# Designing a minibinder against an archaeal 6-phosphogluconolactonase

A phenylalanine in a loop near the end of the target's chain was the landmark of this site, with side chains from two binder strands and a helix gathered around it. The target was 6-phosphogluconolactonase from a Candidatus Diapherotrites archaeon, and the binder had 70 residues.

Target sequence: MSIKAAGLIAKISVEQRHSTLALSGGTSVKRMLEILAANRIEWKNTDVFMADERWVERNGKESNFRQADELFFSKAQGIRAHPFDISAGVDAYSNEFFSSCKGTPDIAVLGVGEDCHIASLFPNHPALKSGEEGYIVAENSPKPPPKRVTLSPETISKAKNAILLFASQGKRGAFDNFVNPKISVSNCPAKIALKAKRAFVYTVFGDGNAK

Starting binder: MIIIELFETDDEAEIKISIETEDGGKFEARIIFFRDEDGELVLMVEFENGDFKLAERLKKVVKAFEEVIQ

Predicted complex (target, then binder):
């Protein structure tokens, strides 16, 4: 999965004069970031934002940006990486994002949680009802830390390319809900990405015995 | 018009589906099956202009392939 997803990101980014990437953190993207860092690609035309971020200092243990910087950005020649700054707030981050892509990311890379969440858009959370473009604050998230900044539903639905990663067998229940037409977007927020201009859905399947 | 193309390499299988409606609309989906770097069986589906009815079609594709690989 990670090799194919990394190759796709690289291909889309180098085929354009400029690209804006929105990137999830967490374990689902770690290997992919390591593979991107090992490639000898020049990233001078790529701006990268976090798809969501915890309300912490960028050097904090819980920071998605810290993980991505350690694995990829610090090794990616020419890349423009945009950390979320809690002292500047969500509006400043949205303004940077709008300056980069006018609210439409070229690539959104979204790890899917076991509860079918993407970014910090959790099932039945008030953030799902936002009509705002860019980034929004998600308060009282069901996973620690509870306060987060996230791409809005509207912004994810506008992405030119959405890459969804159901990256382990533990995500199988979320994938079953994702493909079930009787499950609402509120119960499976990953379905928001189905509205993107182009979507790439990666899932492990089978029972894992067929090595 | 419906066009189905099968492409196979040493380590993956690809199915491309193209549907052209009478009004000139096009729908394209690409389905790739492969074993990844950890030996896991992976499905990738690429599509444009998706909607929630596409999720239902993905379910049928996944179910059909699970029955074949068991």
């Amino acid at each position: 999965m990670s090799i194919k997803a990394a190759g796709l990101i690289a291909k889309i980014s180098v085929e354009q004069r400029h690209s804006t990437l929105a990137l999830s953190g967490g374990t689902s993207v770690k290997r992919m970031l390591e593979i991107l860092a090992a490639n000898r690609i020049e990233w001078k035309n790529t701006d990268v934002f976090m798809a969501d971020e915890r309300w912490v200092e960028r050097n904090g243990k819980e920071s998605n940006f810290r993980q991505a910087d350690e694995l990829f950005f610090s090794k990616a020649q020419g890349i423009r990486a945009h950390p979320f700054d809690i002292s500047a707030g969500v509006d400043a981050y949205s303004n940077e994002f709008f300056s980069s892509c006018k609210g439409t990311p070229d690539i959104a890379v979204l790890g899917v949680g076991e509860d079918c969440h993407i970014a910090s858009l959790f099932p039945n959370h008030p953030a799902l009802k936002s009509g705002e473009e860019g980034y929004i604050v998600a308060e009282n998230s069901p996973k620690p830390p509870p306060k987060r900044v996230t791409l809005s539903p509207e912004t994810i639905s506008k992405a030119k390319n959405a890459i969804l990663l159901f990256a382990s067998q533990g995500k199988r229940g979320a994938f079953d809900n994702f493909v079930n037409p009787k499950i609402s977007v509120s119960n499976c927020p990953a379905k928001i990405a189905l509205k993107a201009k182009r979507a790439f859905v990666y899932t492990v399947f089978g029972d894992g015995n067929a090595k | 018009m419906i066009i189905i193309e099968l492409f196979e390499t040493d380590d993956e299988a690809e199915i491309k589906i193209s549907i052209e409606t009478e009004d000139g609309g096009k729908f394209e989906a690409r389905i790739i099956f492969f074993r990844d770097e950890d030996g896991e069986l992976v499905l990738m589906v690429e599509f444009e202009n998706g909607d929630f009815k596409l999720a239902e079609r993905l379910k049928k594709v996944v179910k059909a392939f699970e029955e074949v690989i068991q």

That landmark was Phe205. Just before it lay a target strand, which paired backbone to backbone with the binder's fourth strand, while the binder's helix rested against the target's Phe175, Val179 and Leu194. Every structure, gain and loss described here was computed rather than measured. Each mutant was compared with the parent, meaning the best design up to that point.

## 1. Positions 43 and 48

The first mutant changed leucine 43 to phenylalanine and glutamate 48 to valine, both on the pairing strand. Leu43 had touched the target's Thr203 and Phe205, and Glu48 had formed a salt bridge with its Arg198.

It came out far behind in the prediction, with no reliable placement on the target. Crowding by the ring or loss of the charge pair could have been responsible.

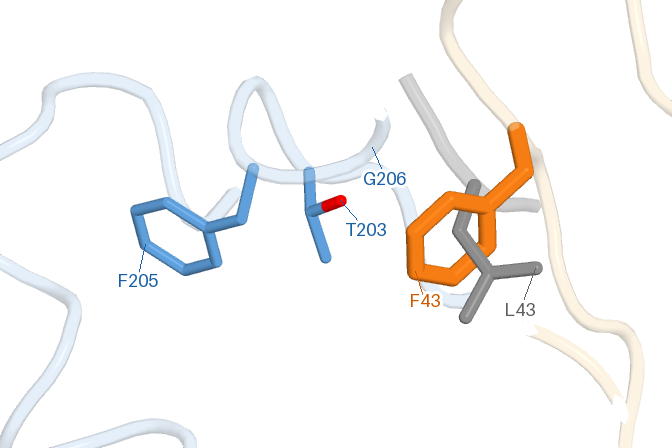
Leucine 43 to phenylalanine beside Thr203 and Phe205, with the old side chain gray, the new one orange and target residues blue. Each close-up shows one of several predicted models, with close polar atoms joined by dashes; only those that persist from model to model count as bonds in the text.

## 2. Positions 35 and 56

Next came arginine 35 to valine and glutamate 56 to isoleucine. Arg35, on the third strand, had hydrogen-bonded to the backbone of the target's Ala210. Glu56, in the helix, had rested on its Pro181.

The prediction put this mutant far behind, and its position was uncertain. Both substitutions replaced charged side chains with greasy ones, but the contacts did not reveal which mattered.

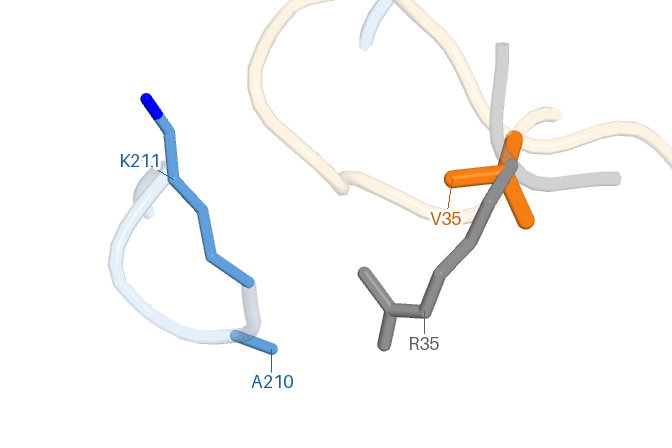
Arginine 35 to valine, overlaid on the parent's pose, near the target's Ala210 and Lys211.

## 3. Positions 44 and 45

Here the substitutions were methionine 44 to aspartate and valine 45 to isoleucine. Met44 had lain against the target's Phe200 and Tyr202, and Val45 had paired with the backbone of its Val201.

The mutant finished far behind, without a convincing modelled complex. Aspartate is short, charged and a poor strand former, so it plausibly suited that aromatic surface badly.

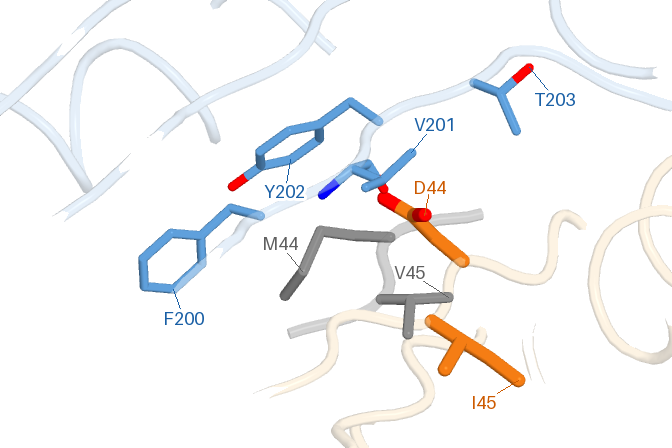
Methionine 44 to aspartate and valine 45 to isoleucine, overlaid on the parent's pose, along target residues Phe200 to Thr203.

## 4. Positions 31, 44 and 45

Isoleucine 31 to leucine now joined methionine 44 to aspartate and valine 45 to isoleucine. Unlike the two residues on the pairing strand, Ile31 had made no steady target contact.

Again the mutant came out far behind in the prediction and found no dependable orientation. The added leucine did not rescue the pair.

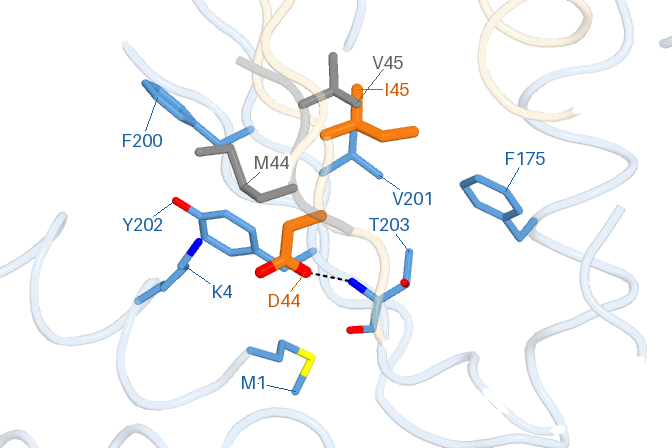
Methionine 44 to aspartate and valine 45 to isoleucine near the target's Phe175, Phe200, Val201 and Tyr202.

## 5. Positions 44 and 67

Methionine 44 to aspartate, at the aromatic contact, was combined with glutamate 67 to alanine, at a helix position with no lasting target contact.

This mutant also trailed by a wide margin, its docking unresolved. With Val45 intact, suspicion fell more heavily on the aspartate.

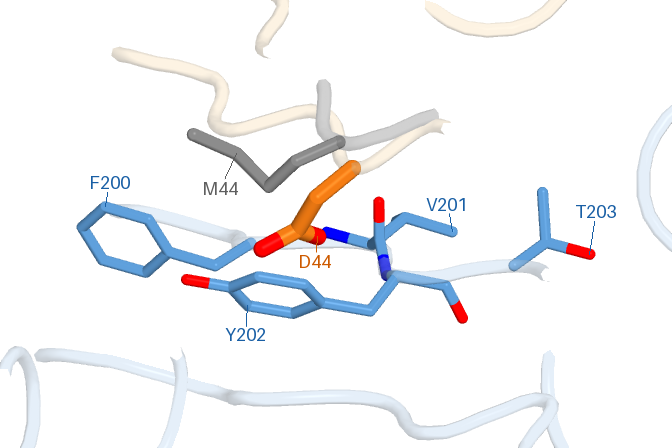
Methionine 44 to aspartate, overlaid on the parent's pose, facing the target's Phe200 and Tyr202.

## 6. Positions 42, 44 and 47

This mutant carried valine 42 to methionine, methionine 44 to isoleucine and phenylalanine 47 to tyrosine. Val42 had touched the target's Met1, Met44 its aromatic pair, and Phe47 its Leu194, Ala199 and Val201.

The prediction left it far behind, with no trustworthy arrangement. Tyrosine may have pushed a hydroxyl into a nonpolar patch, or branched isoleucine may have lacked methionine's reach.

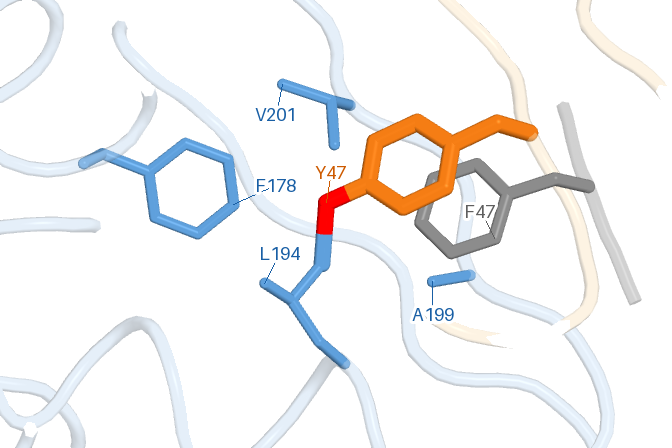
Phenylalanine 47 to tyrosine among the target's Phe178, Leu194, Ala199 and Val201.

## 7. Positions 13, 52 and 62

The substitutions were alanine 13 to leucine, phenylalanine 52 to glutamate and valine 62 to isoleucine. Ala13, on the second strand, had no steady target contact. In the helix, Phe52 had touched the target's Val185, Lys191, Leu194 and Lys195, and Val62 its Phe175.

The mutant came out far ahead in the prediction and became the parent. Glu52 formed a salt bridge with the target's Lys191, Ile62 reached both Phe175 and Phe205, and Leu13 still made no steady contact. The binder's Gly50 gained a backbone hydrogen bond to the target's Leu194, while Arg35, Leu58 and Ile69 lost their target contacts. An acid probably suited the lysine-rich edge, and the larger isoleucine may have filled space between the rings, but neither was tested alone.

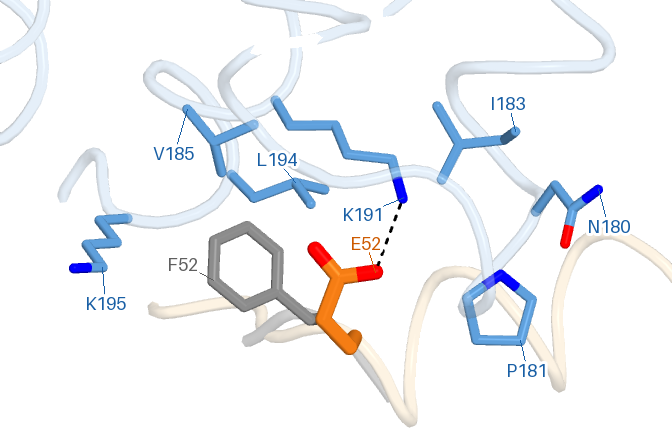
Phenylalanine 52 to glutamate near the target's Val185, Lys191, Leu194 and Lys195.

## 8. Positions 33 and 42

Phenylalanine 33 to tyrosine was paired with valine 42 to methionine. Phe33 had leaned on the target's Phe205, and Val42 on its Met1.

This one came out ahead, and both substitutions passed into the new parent. Tyr33 kept the ring contact, while Met42 spanned the target's Met1 and Val204, suggesting that extra length helped. The binder's Ala55 met the target's Leu194, Glu66 hydrogen-bonded to the Gly206 backbone, and Ile69 regained Phe205, although some contacts from binder residues 36, 37 and 40 disappeared. Met42 had also appeared in mutant 6, so it was evidently not harmful in every setting.

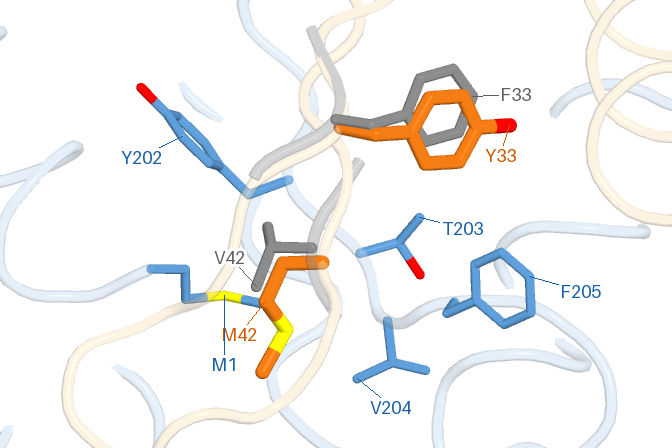
Valine 42 to methionine and phenylalanine 33 to tyrosine near the target's Met1, Val204 and Phe205.

## 9. Positions 34 and 50

Phenylalanine 34 to tyrosine came with glycine 50 to threonine. Phe34 had nestled against the target's Met1, Lys4 and Tyr202. Gly50, in the loop before the helix, had bonded to its Leu194 backbone.

The mutant fell far behind in the prediction and could not be placed with confidence. Threonine may have resisted a turn that glycine allowed, or the new tyrosine hydroxyl may have fitted poorly.

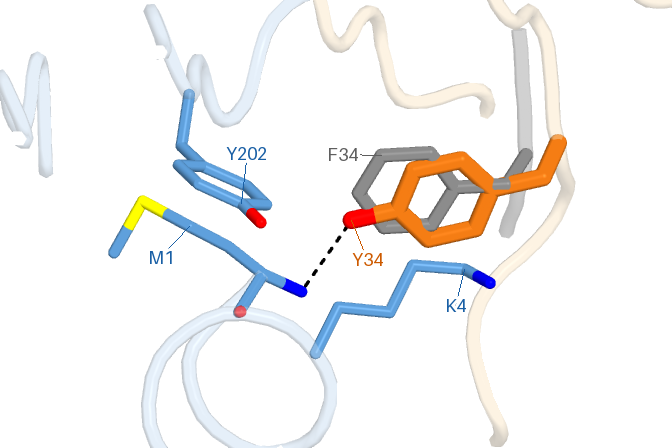
Phenylalanine 34 to tyrosine beside the target's Met1, Lys4 and Tyr202.

## 10. Positions 33 and 44

Tyrosine 33 to phenylalanine restored the original ring against the target's Phe205, and methionine 44 to aspartate altered the contact with its Phe200 and Tyr202.

The result was far behind the parent, with no settled binding geometry. Since earlier parents had docked with Phe33, the aspartate was the likelier cause.

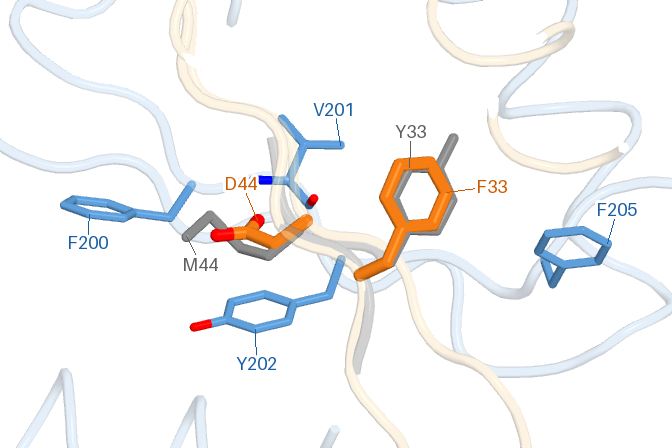
Methionine 44 to aspartate and tyrosine 33 to phenylalanine, overlaid on the parent's pose, near the target's Phe200, Tyr202 and Phe205.

## 11. Positions 45 and 48

Valine 45 to isoleucine accompanied glutamate 48 to glutamine. The old residues had supplied backbone pairing with the target's Val201 and the salt bridge to its Arg198.

The mutant came out far behind in the prediction, although it still docked. Ile45 kept the pairing and reached the target's Phe175, while Gln48 touched Arg198 without a salt bridge. The binder's Asn49 and Gly50 lost backbone bonds to the target's Ala196 and Leu194, and helix contacts shifted. The missing charge, or displacement by the bulkier isoleucine, may have loosened this end.

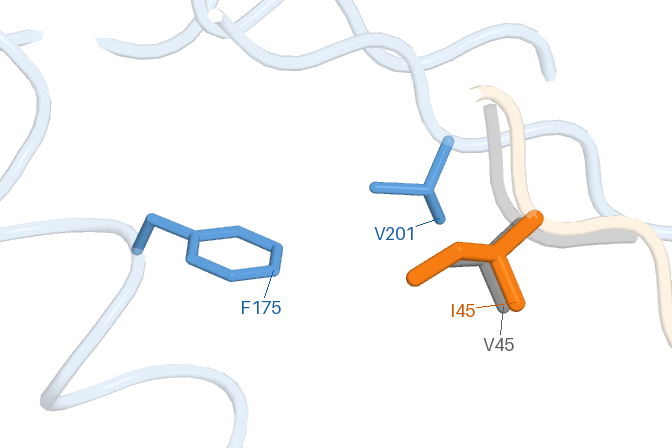
Valine 45 to isoleucine by the target's Phe175 and Val201.

## 12. Positions 44, 59 and 69

Methionine 44 to aspartate returned, with lysine 59 to tyrosine and isoleucine 69 to asparagine. Met44 had covered the aromatic pair, while in the helix Lys59 had touched the target's Val179 and Ile69 its Phe205.

The prediction placed the mutant far behind and gave no clear docking. Two nonpolar contacts with target rings had turned polar, and either could have been costly.

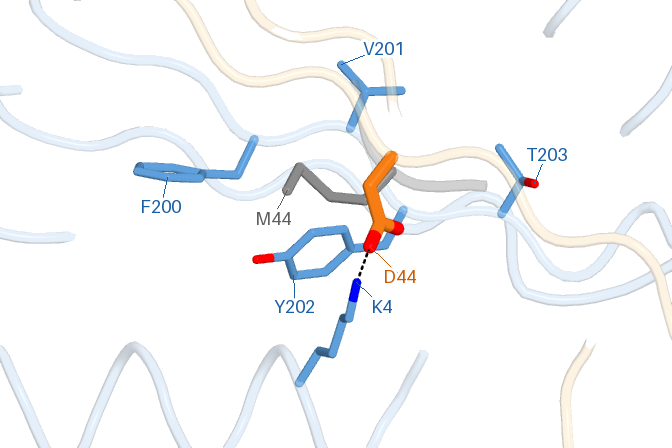
Methionine 44 to aspartate near the target's Lys4, Phe200 and Tyr202.

## 13. Positions 50, 59 and 69

Glycine 50 to threonine, at the loop's bond to the target's Leu194, joined lysine 59 to tyrosine and isoleucine 69 to asparagine, at the helix contacts with its Val179 and Phe205.

This mutant, too, landed far behind, its placement doubtful. Keeping Met44 was not enough, and either the loop or the helix could have been disturbed.

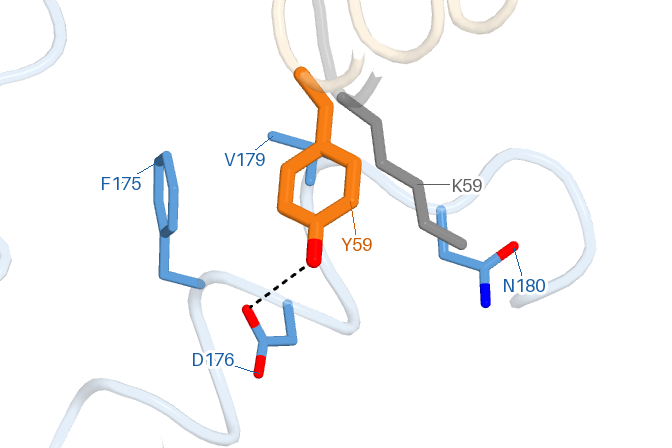
Lysine 59 to tyrosine near the target's Phe175, Asp176, Val179 and Asn180.

## 14. Positions 48, 52 and 69

The substitutions were glutamate 48 to glutamine, glutamate 52 to leucine and isoleucine 69 to asparagine. The glutamates had paired with the target's Arg198 and Lys191, and Ile69 had touched its Phe205.

Far behind in the prediction, the mutant yielded no credible complex. Removing both acids probably weakened the match to this basic region, though the asparagine may have contributed.

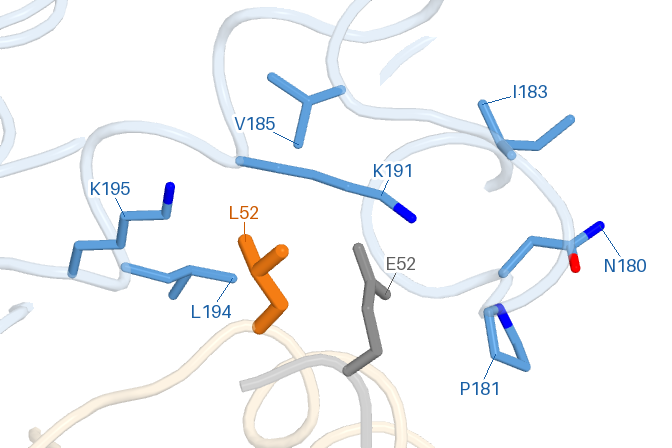
Glutamate 52 to leucine near the target's Val185, Lys191, Leu194 and Lys195.

## 15. Positions 41 and 49

Leucine 41 to isoleucine was tried with asparagine 49 to phenylalanine. Leu41 had met the target's Phe205 through both backbone and side chain, and Asn49 had bonded to the backbone of its Ala196 and Lys197.

The mutant came out far behind while remaining docked. Ile41 preserved its contacts, but Phe49 kept only the bond to Lys197. The binder's Met42 gained the target's Thr203, whereas Gly50 and Ala55 lost Leu194, and Phe47 lost Val201. The losses clustered near the loop, suggesting that phenylalanine had distorted it.

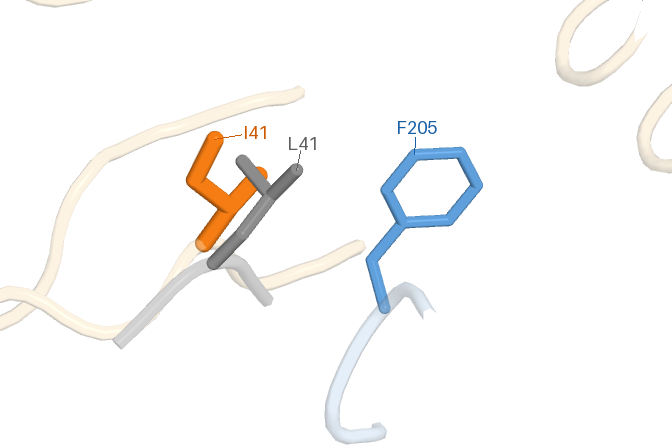
Leucine 41 to isoleucine against the target's Phe205.

## What the target asked of a binder

The best design was mutant 8, which carried Leu13, Tyr33, Met42, Glu52 and Ile62. It came out far ahead of the start in the prediction, with a confidently modelled interface.

Final binder: MIIIELFETDDELEIKISIETEDGGKFEARIIYFRDEDGELMLMVEFENGDEKLAERLKKVIKAFEEVIQ

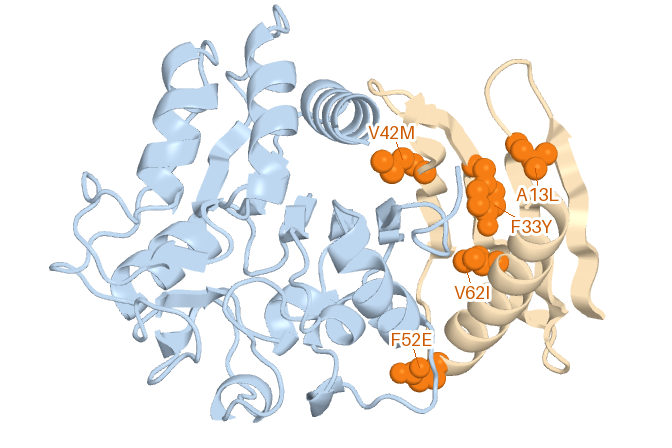
The final complex, with the target pale blue, the binder pale orange and side chains differing from the start as orange spheres.

The predictions favored a binder strand paired along target residues 199 to 205, with nonpolar side chains at binder positions 41 to 45 and 47. These included long, flexible methionines at 42 and 44, the latter across the target's Phe200 and Tyr202, and a phenylalanine at 47 against its Leu194 and Val201. The binder's Tyr33, Leu41 and Ile69 surrounded the target's Phe205, Ile62 covered its Phe175, and Phe34 met its Tyr202. Glutamates at binder positions 48, 52 and 66 answered the target's Arg198, Lys191 and Arg172.

Since substitutions always came in groups, the cautions remained inferences. The predictions most consistently disfavored aspartate at binder position 44. They also argued against removing the acid at 48, placing asparagine at 69, or enlarging the loop residues Asn49 and Gly50.